Interviewer: The target is a 4-oxalocrotonate tautomerase-like domain-containing protein from Eubacteriaceae: MPYVAIKTDNLMENINVKEINEKISTKMSLPRDKVKISWEIFHEDHFYNHPPEGIISKAKKPHRPVIQITLSKRNPREFMEELVYAVTDEVSEVLGIDRDAFLVLIYYLEEGNIFLNGKFV

The starting minibinder is: MSLEQEFLAVVARLYDEYKAEDNKDPEGAKRKIRRVVRKIAKKSGASEEEKKRAYKAFDLRMKYYFDPDFV

Structure prediction before any mutation:
């Protein structure tokens, strides 16, 4: 685990989450089964993340995607920062949206607060 | 390519070779990987700071690849 939740109102018919996972894992030099991804599409009436007034956006929709990344605190900060760049690079490529348009939220979990393979880790 | 990137490429490549050989000797695979990165570091001319960063990133990946409970 890290877990990556990508939230957007931008409807894309041909999202290939498996391919996105493979590209992120390759960029991070991780096994493919260690990064978890959900691609979450909201109806436009249920999603609001408008850029501040005066910001010029080239996005098809004005609302910025929200990316939530959850990872164990056992990971050093440098790894988390590299993961953010890998994720935002791939999402930027898929959506045609500049990285500067994303809101990225980082959630650290204390050791022992992940239940995986029948164990608390 | 940075020293860190070279280390990480070695881990990914040699892990794939170990997997292709049916995962028979994980400790041998780890020893081989460590040996290769140490040789790269000795020939690199990298600063001590660069080496510390590269080994830190390397050690993390070794856990991701070889420890099933590491997350």
């Amino acid at each position: 685990m890290p877990y990556v939740a990508i939230k957007t109102d931008n409807l894309m018919e041909n999202i290939n989450v498996k391919e996105i996972n493979e590209k992120i894992s390759t960029k991070m030099s991780l096994p493919r089964d260690k990064v978890k991804i959900s691609w979450e599409i909201f109806h436009e009436d249920h999603f609001y993340n408008h850029p501040p007034e005066g910001i010029i956006s080239k996005a098809k929709k004005p609302h910025r995607p929200v990316i939530q990344i959850t990872l164990s605190k056992r990971n050093p900060r440098e790894f988390m920062e590299e993961l953010v760049y890998a994720v935002t690079d791939e999402v930027s490529e898929v959506l045609g949206i500049d990285r500067d348009a994303f809101l990225v939220l980082i959630y650290y979990l204390e050791e022992g607060n992940i239940f995986l393979n029948g164990k608390f880790v | 390519m940075s020293l860190e990137q070279e280390f990480l490429a070695v881990v990914a490549r040699l892990y794939d070779e170990y997997k292709a050989e049916d995962n028979k000797d994980p400790e041998g695979a780890k020893r081989k990987i460590r040996r290769v990165v140490r040789k790269i570091a000795k020939k690199s001319g990298a600063s001590e700071e660069e080496k510390k960063r590269a080994y830190k990133a390397f050690d993390l990946r070794m856990k991701y690849y070889f420890d099933p409970d590491f997350v």

Where does it sit?

Designer: Its third helix lies against target L30, P76 and F79, near acidic E78 and E82, while its tail reaches target K34, R74 and K119. All structures and outcomes here are computed, not measured in an assay. The parent sequence is always the best design so far.

Interviewer: What about R61F, Y64F, Y65M and P68V?

Designer: Binder R61 pairs with target E82, the tyrosines hydrogen-bond to target N75 and S29, and P68 makes little contact. The design underperforms badly in silico, with no reliable pose. Lost polar contacts may be responsible.

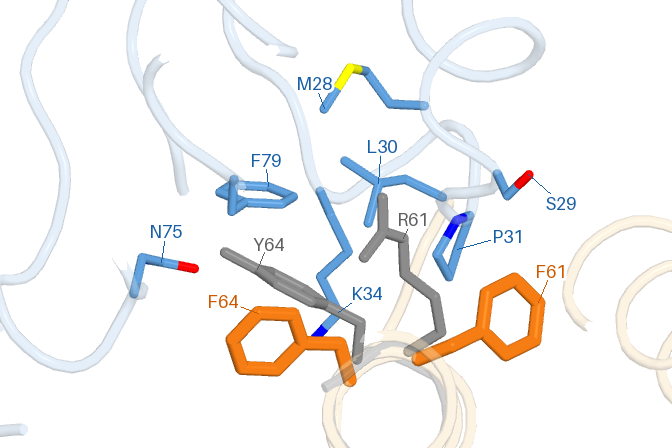
Y64F and R61F overlaid on the parent's pose near target N75 and F79, with old side chains gray, new ones orange and target residues blue. These views use one predicted model apiece and draw its polar contacts as dashes; the text follows the consensus of the predictions, so the two can differ.

Interviewer: And E4R, Y64V, D69E and F70Q?

Designer: The original residues respectively face target E82, F79, K119 and R74. This is expected to be a far weaker binder. Its placement is uncertain, but removing aromatic rings plausibly costs packing.

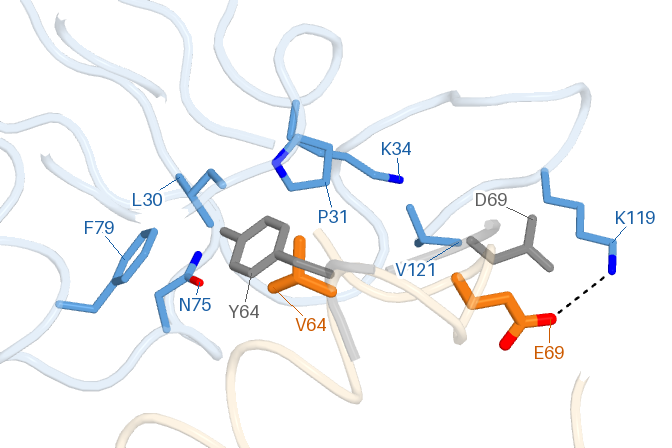
Y64V and D69E near target L30, F79 and K119.

Interviewer: What do L8F, L60F and F70L do?

Designer: Binder L8 touches target S29, L60 covers target P76 and F79, and F70 meets target R74. The combination is predicted to be deleterious, and no dependable pose shows why.

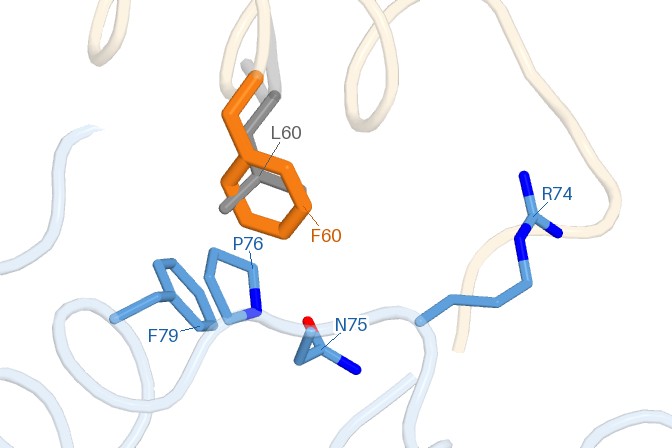
L60F beside target P76 and F79.

Interviewer: How about L8A, L60M, D69E and V71M?

Designer: The leucines and aspartate contact the target as described, while V71 rests on target M1, I114 and V121. The design is predicted to bind far more weakly. With its position unresolved, disrupted packing is only a guess.

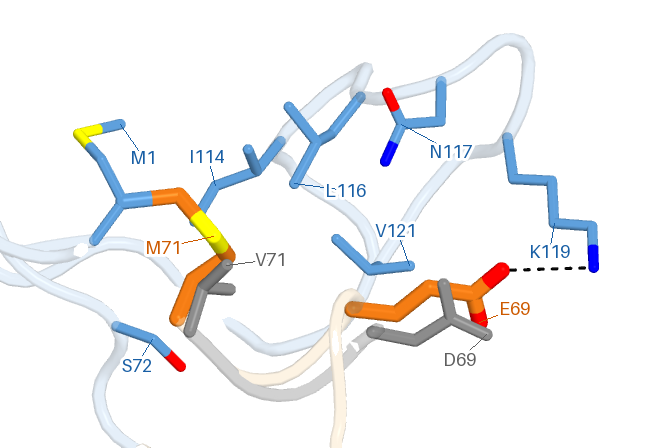
V71M and D69E near target I114, K119 and V121.

Interviewer: And E4R, R61H, D67Q and P68K?

Designer: Target E82 lies near like-charged binder E4 and pairs with binder R61, while D67 and P68 graze target K34. This design underperforms in silico. Binder R4 gains a salt bridge to E82, but H61 lacks one, and binder D69 loses its own to target K119. The losses may outweigh the gain.

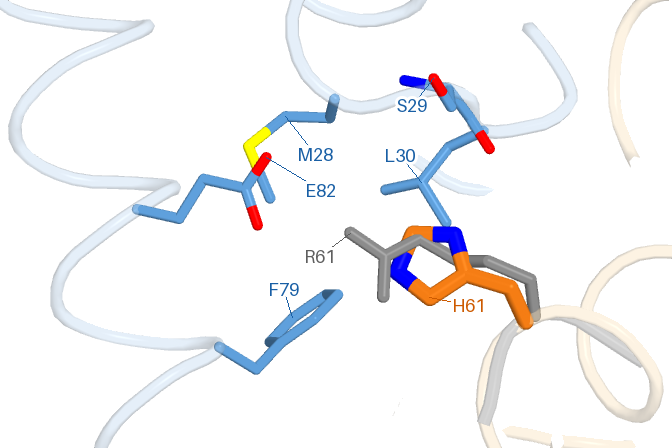
R61H near target S29, L30 and E82.

Interviewer: What about D69A alone, replacing the partner of target K119?

Designer: It is predicted to be neutral. Alanine merely brushes target R74, suggesting that the salt bridge contributes little.

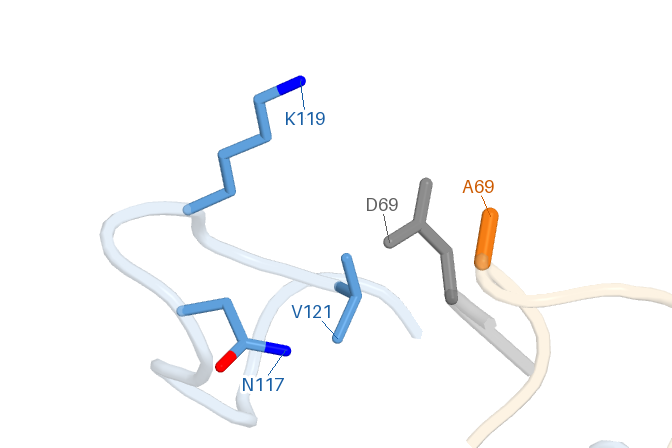
D69A near target N117 and K119.

Interviewer: And F70Y?

Designer: The phenylalanine leans on target R74, its backbone bonding to target K34. The edit is predicted to be beneficial and enters the parent sequence. Tyrosine keeps both contacts, while binder D67 and P68 gain backbone hydrogen bonds to K34, and D69 bonds to target N117. The tail may be better seated.

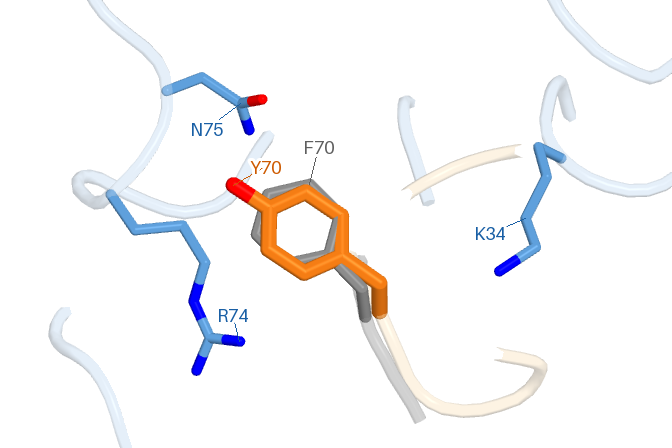
F70Y beside target K34, R74 and N75.

Interviewer: Does D67E matter, given that backbone bond to target K34?

Designer: Predicted binding is about the same, so D67 stays. Glutamate keeps the bond, as one might expect of a main-chain contact.

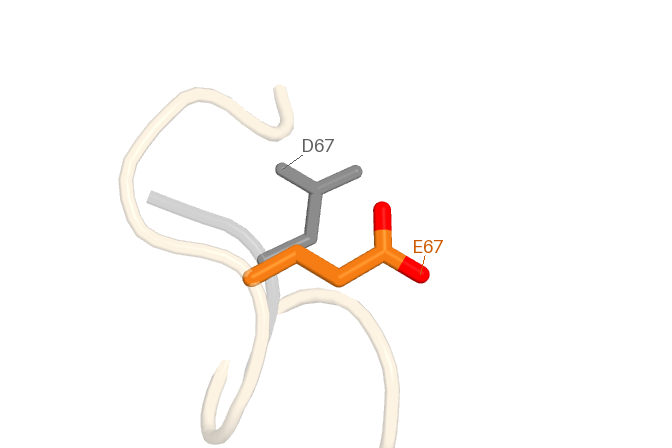
D67E, with no target residue close enough to draw.

Interviewer: What happens with E4K, F7M and V71S?

Designer: Binder E4 still faces target E82, F7 has no persistent contact, and V71 covers target M1, I114 and V121. The design outperforms in silico and becomes the parent sequence. Binder K4 pairs with E82, and S71 bonds to target M1's backbone, though binder K56 loses its bridge to target E78. Turning repulsion into attraction may help, but no edit is isolated.

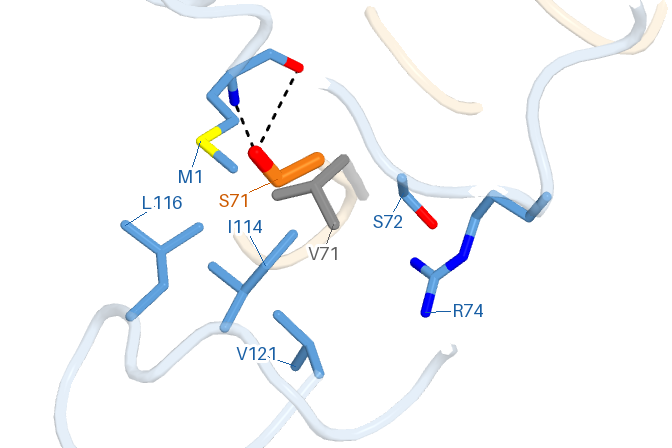
V71S near target M1, I114 and V121.

Interviewer: And K56E, where the lysine now rests on target P76?

Designer: That is predicted to be neutral and is not kept. Glutamate makes no lasting contact, so this packing seems dispensable.

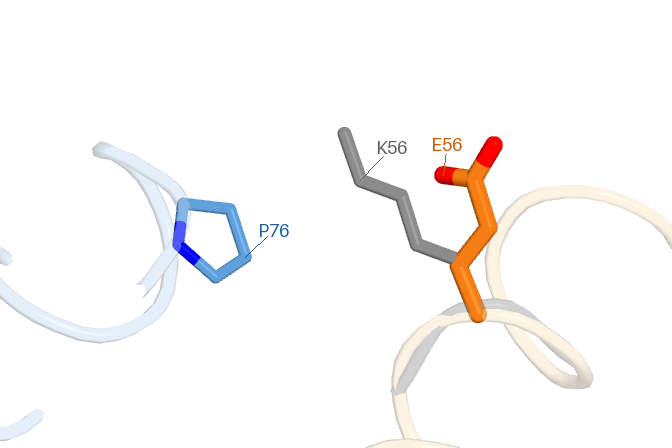
K56E near target P76.

Interviewer: How do Y65M, D67Q, D69P and Y70K fare?

Designer: Binder Y65 spans target S29, L30 and P31, and the tail residues engage target K34, R74, N117 and K119. A far weaker binder is expected. No trustworthy pose emerges, though lost aromatic packing could contribute.

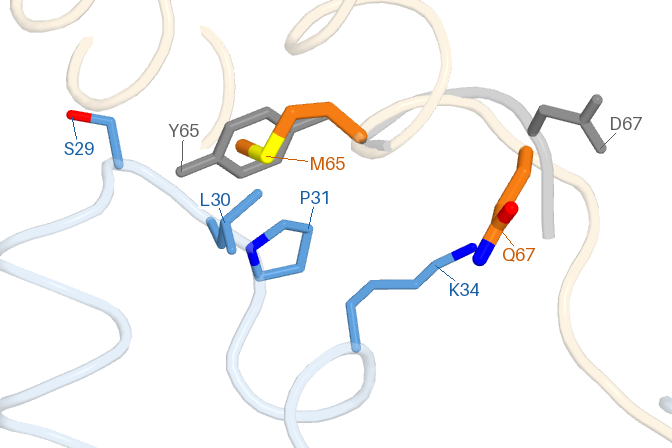
Y65M and D67Q overlaid on the parent's pose near target S29, P31 and K34.

Interviewer: What about L8R, A9R, A29G and S71P?

Designer: Binder L8 touches target S29, S71 touches target M1, and neither alanine has a steady partner. The design is predicted to bind more tightly, and all four edits carry forward. Binder R8 pairs with target E82 and hydrogen-bonds to S29 and target K27's backbone. Proline nestles against target S72, R74, I114 and V121. Binder R9 and G29 make little or no contact, so R8 and P71 are likelier contributors, though their effects cannot be separated.

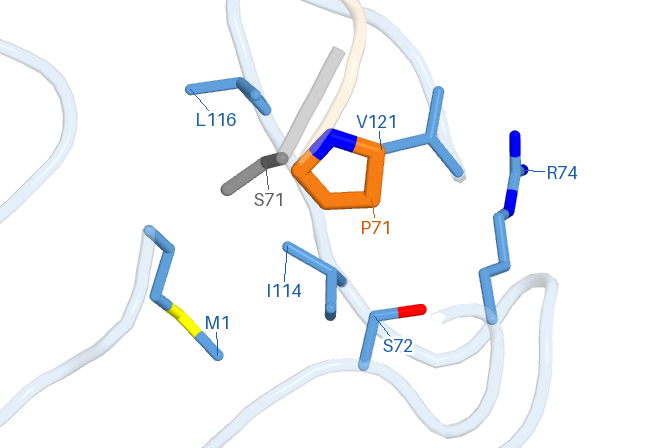
S71P near target S72, R74, I114 and V121.

Interviewer: And R8T, Y70H and P71S?

Designer: These replace the arginine at target E82 and both rings against target R74. The set is predicted to be deleterious. Threonine only skims target S29, histidine keeps just its backbone bond, and serine trades packing for a hydrogen bond to R74. Each loss could matter.

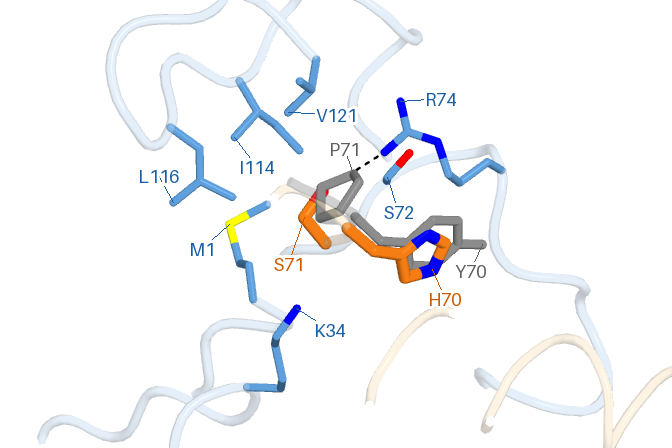
P71S and Y70H near target K34, R74 and I114.

Interviewer: What about R8E, R61K and P71E?

Designer: Both arginines pair with target E82, and the proline covers target I114 and V121. The design is predicted to bind more weakly. Binder E8 brings a like charge to E82, and binder K61 lacks the bridge despite remaining positive. New bridges from binder E71 to target K34 and K36 apparently cannot compensate.

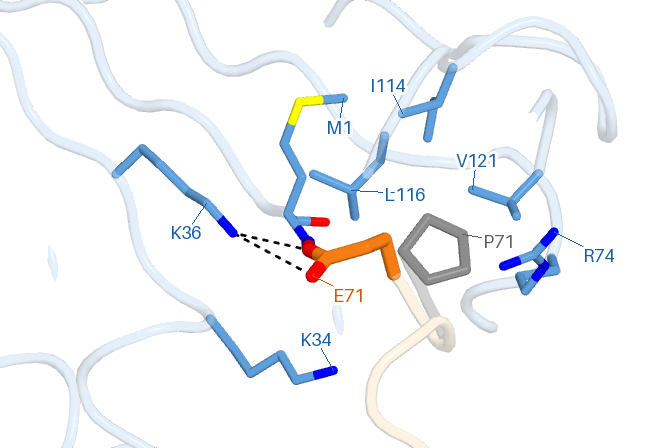
P71E near target M1, K34 and K36.

Interviewer: And K4S, D69E and Y70Q?

Designer: Binder K4 now bridges target E78 and E82, D69 meets target K119, and Y70 lies on target R74. This design underperforms in silico. Glutamate retains the K119 bridge, but serine disengages and glutamine makes only glancing contact, which may explain the decline.

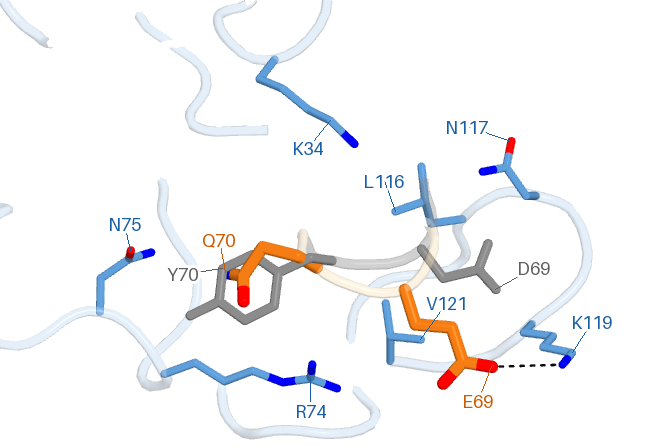
D69E and Y70Q near target R74, K119 and V121.

Interviewer: How about K42R, G45N, R61Y and P71S?

Designer: Binder K42 and G45 lack stable contacts, while R61 bridges target E82 and P71 covers target I114 and V121. The combination is predicted to be strongly deleterious. Tyrosine still bonds to target M28's backbone but forfeits the bridge, serine leaves the hydrophobic pair, and binder R8 loses hydrogen bonds. These losses probably add up.

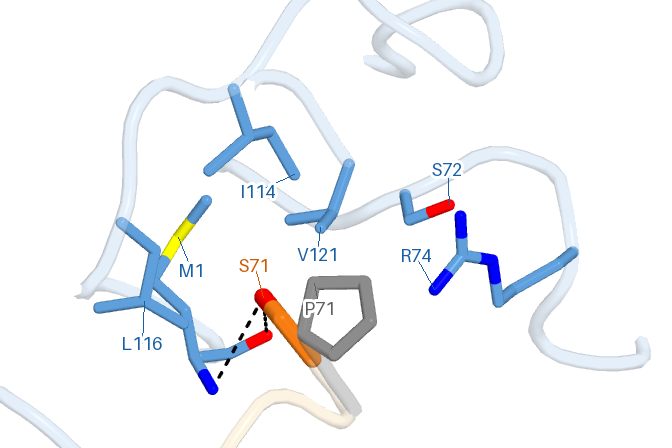
P71S near target M1, R74 and V121.

Interviewer: And R8Y, R61L and D69S?

Designer: The arginines share target E82, and the aspartate pairs with target K119. This is expected to be a much weaker binder. Tyrosine and leucine merely rest on target S29, and serine hardly engages. Since D69A is predicted to be neutral in an earlier parent sequence, the missing arginines are the likelier cause.

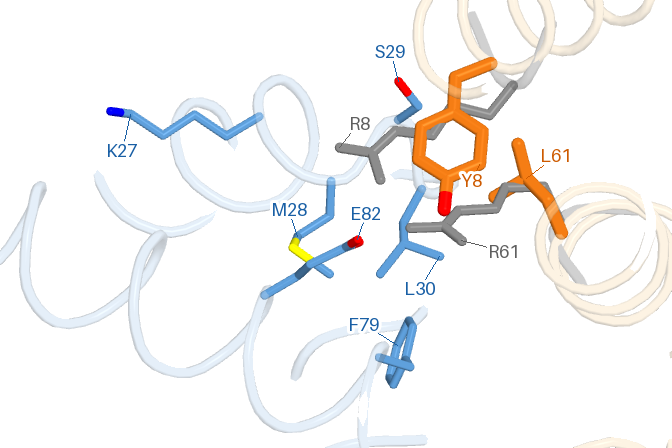
R61L and R8Y near target S29, F79 and E82.

Interviewer: Which design is best overall?

Designer: The one carrying E4K, F7M, L8R, A9R, A29G, F70Y and V71P. It has a confidently modelled interface and is predicted to bind far more tightly than the start: MSLKQEMRRVVARLYDEYKAEDNKDPEGGKRKIRRVVRKIAKKSGASEEEKKRAYKAFDLRMKYYFDPDYP

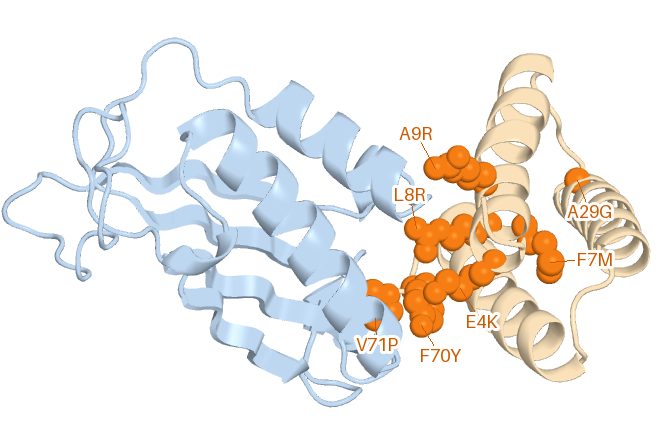
The final complex, with the target pale blue, the binder pale orange and side chains differing from the start as orange spheres.

Interviewer: So what does this target want?

Designer: The predictions favor positive residues around target E78 and E82: lysine at binder position 4, and arginines at 8 and 61 that also hydrogen-bond to the target backbone. They favor keeping binder L60, Y64 and Y65 over target L30, P31, P76 and F79, although those positions change only alongside others. In the tail, they favor tyrosine at 70 against target R74 and proline at 71 against target I114 and V121.

Binder positions 56, 67 and 69 tolerate the single edits tried. The changes to avoid appear to be placing acids beside target E82, replacing binder R61, and stripping the interface of its aromatic rings.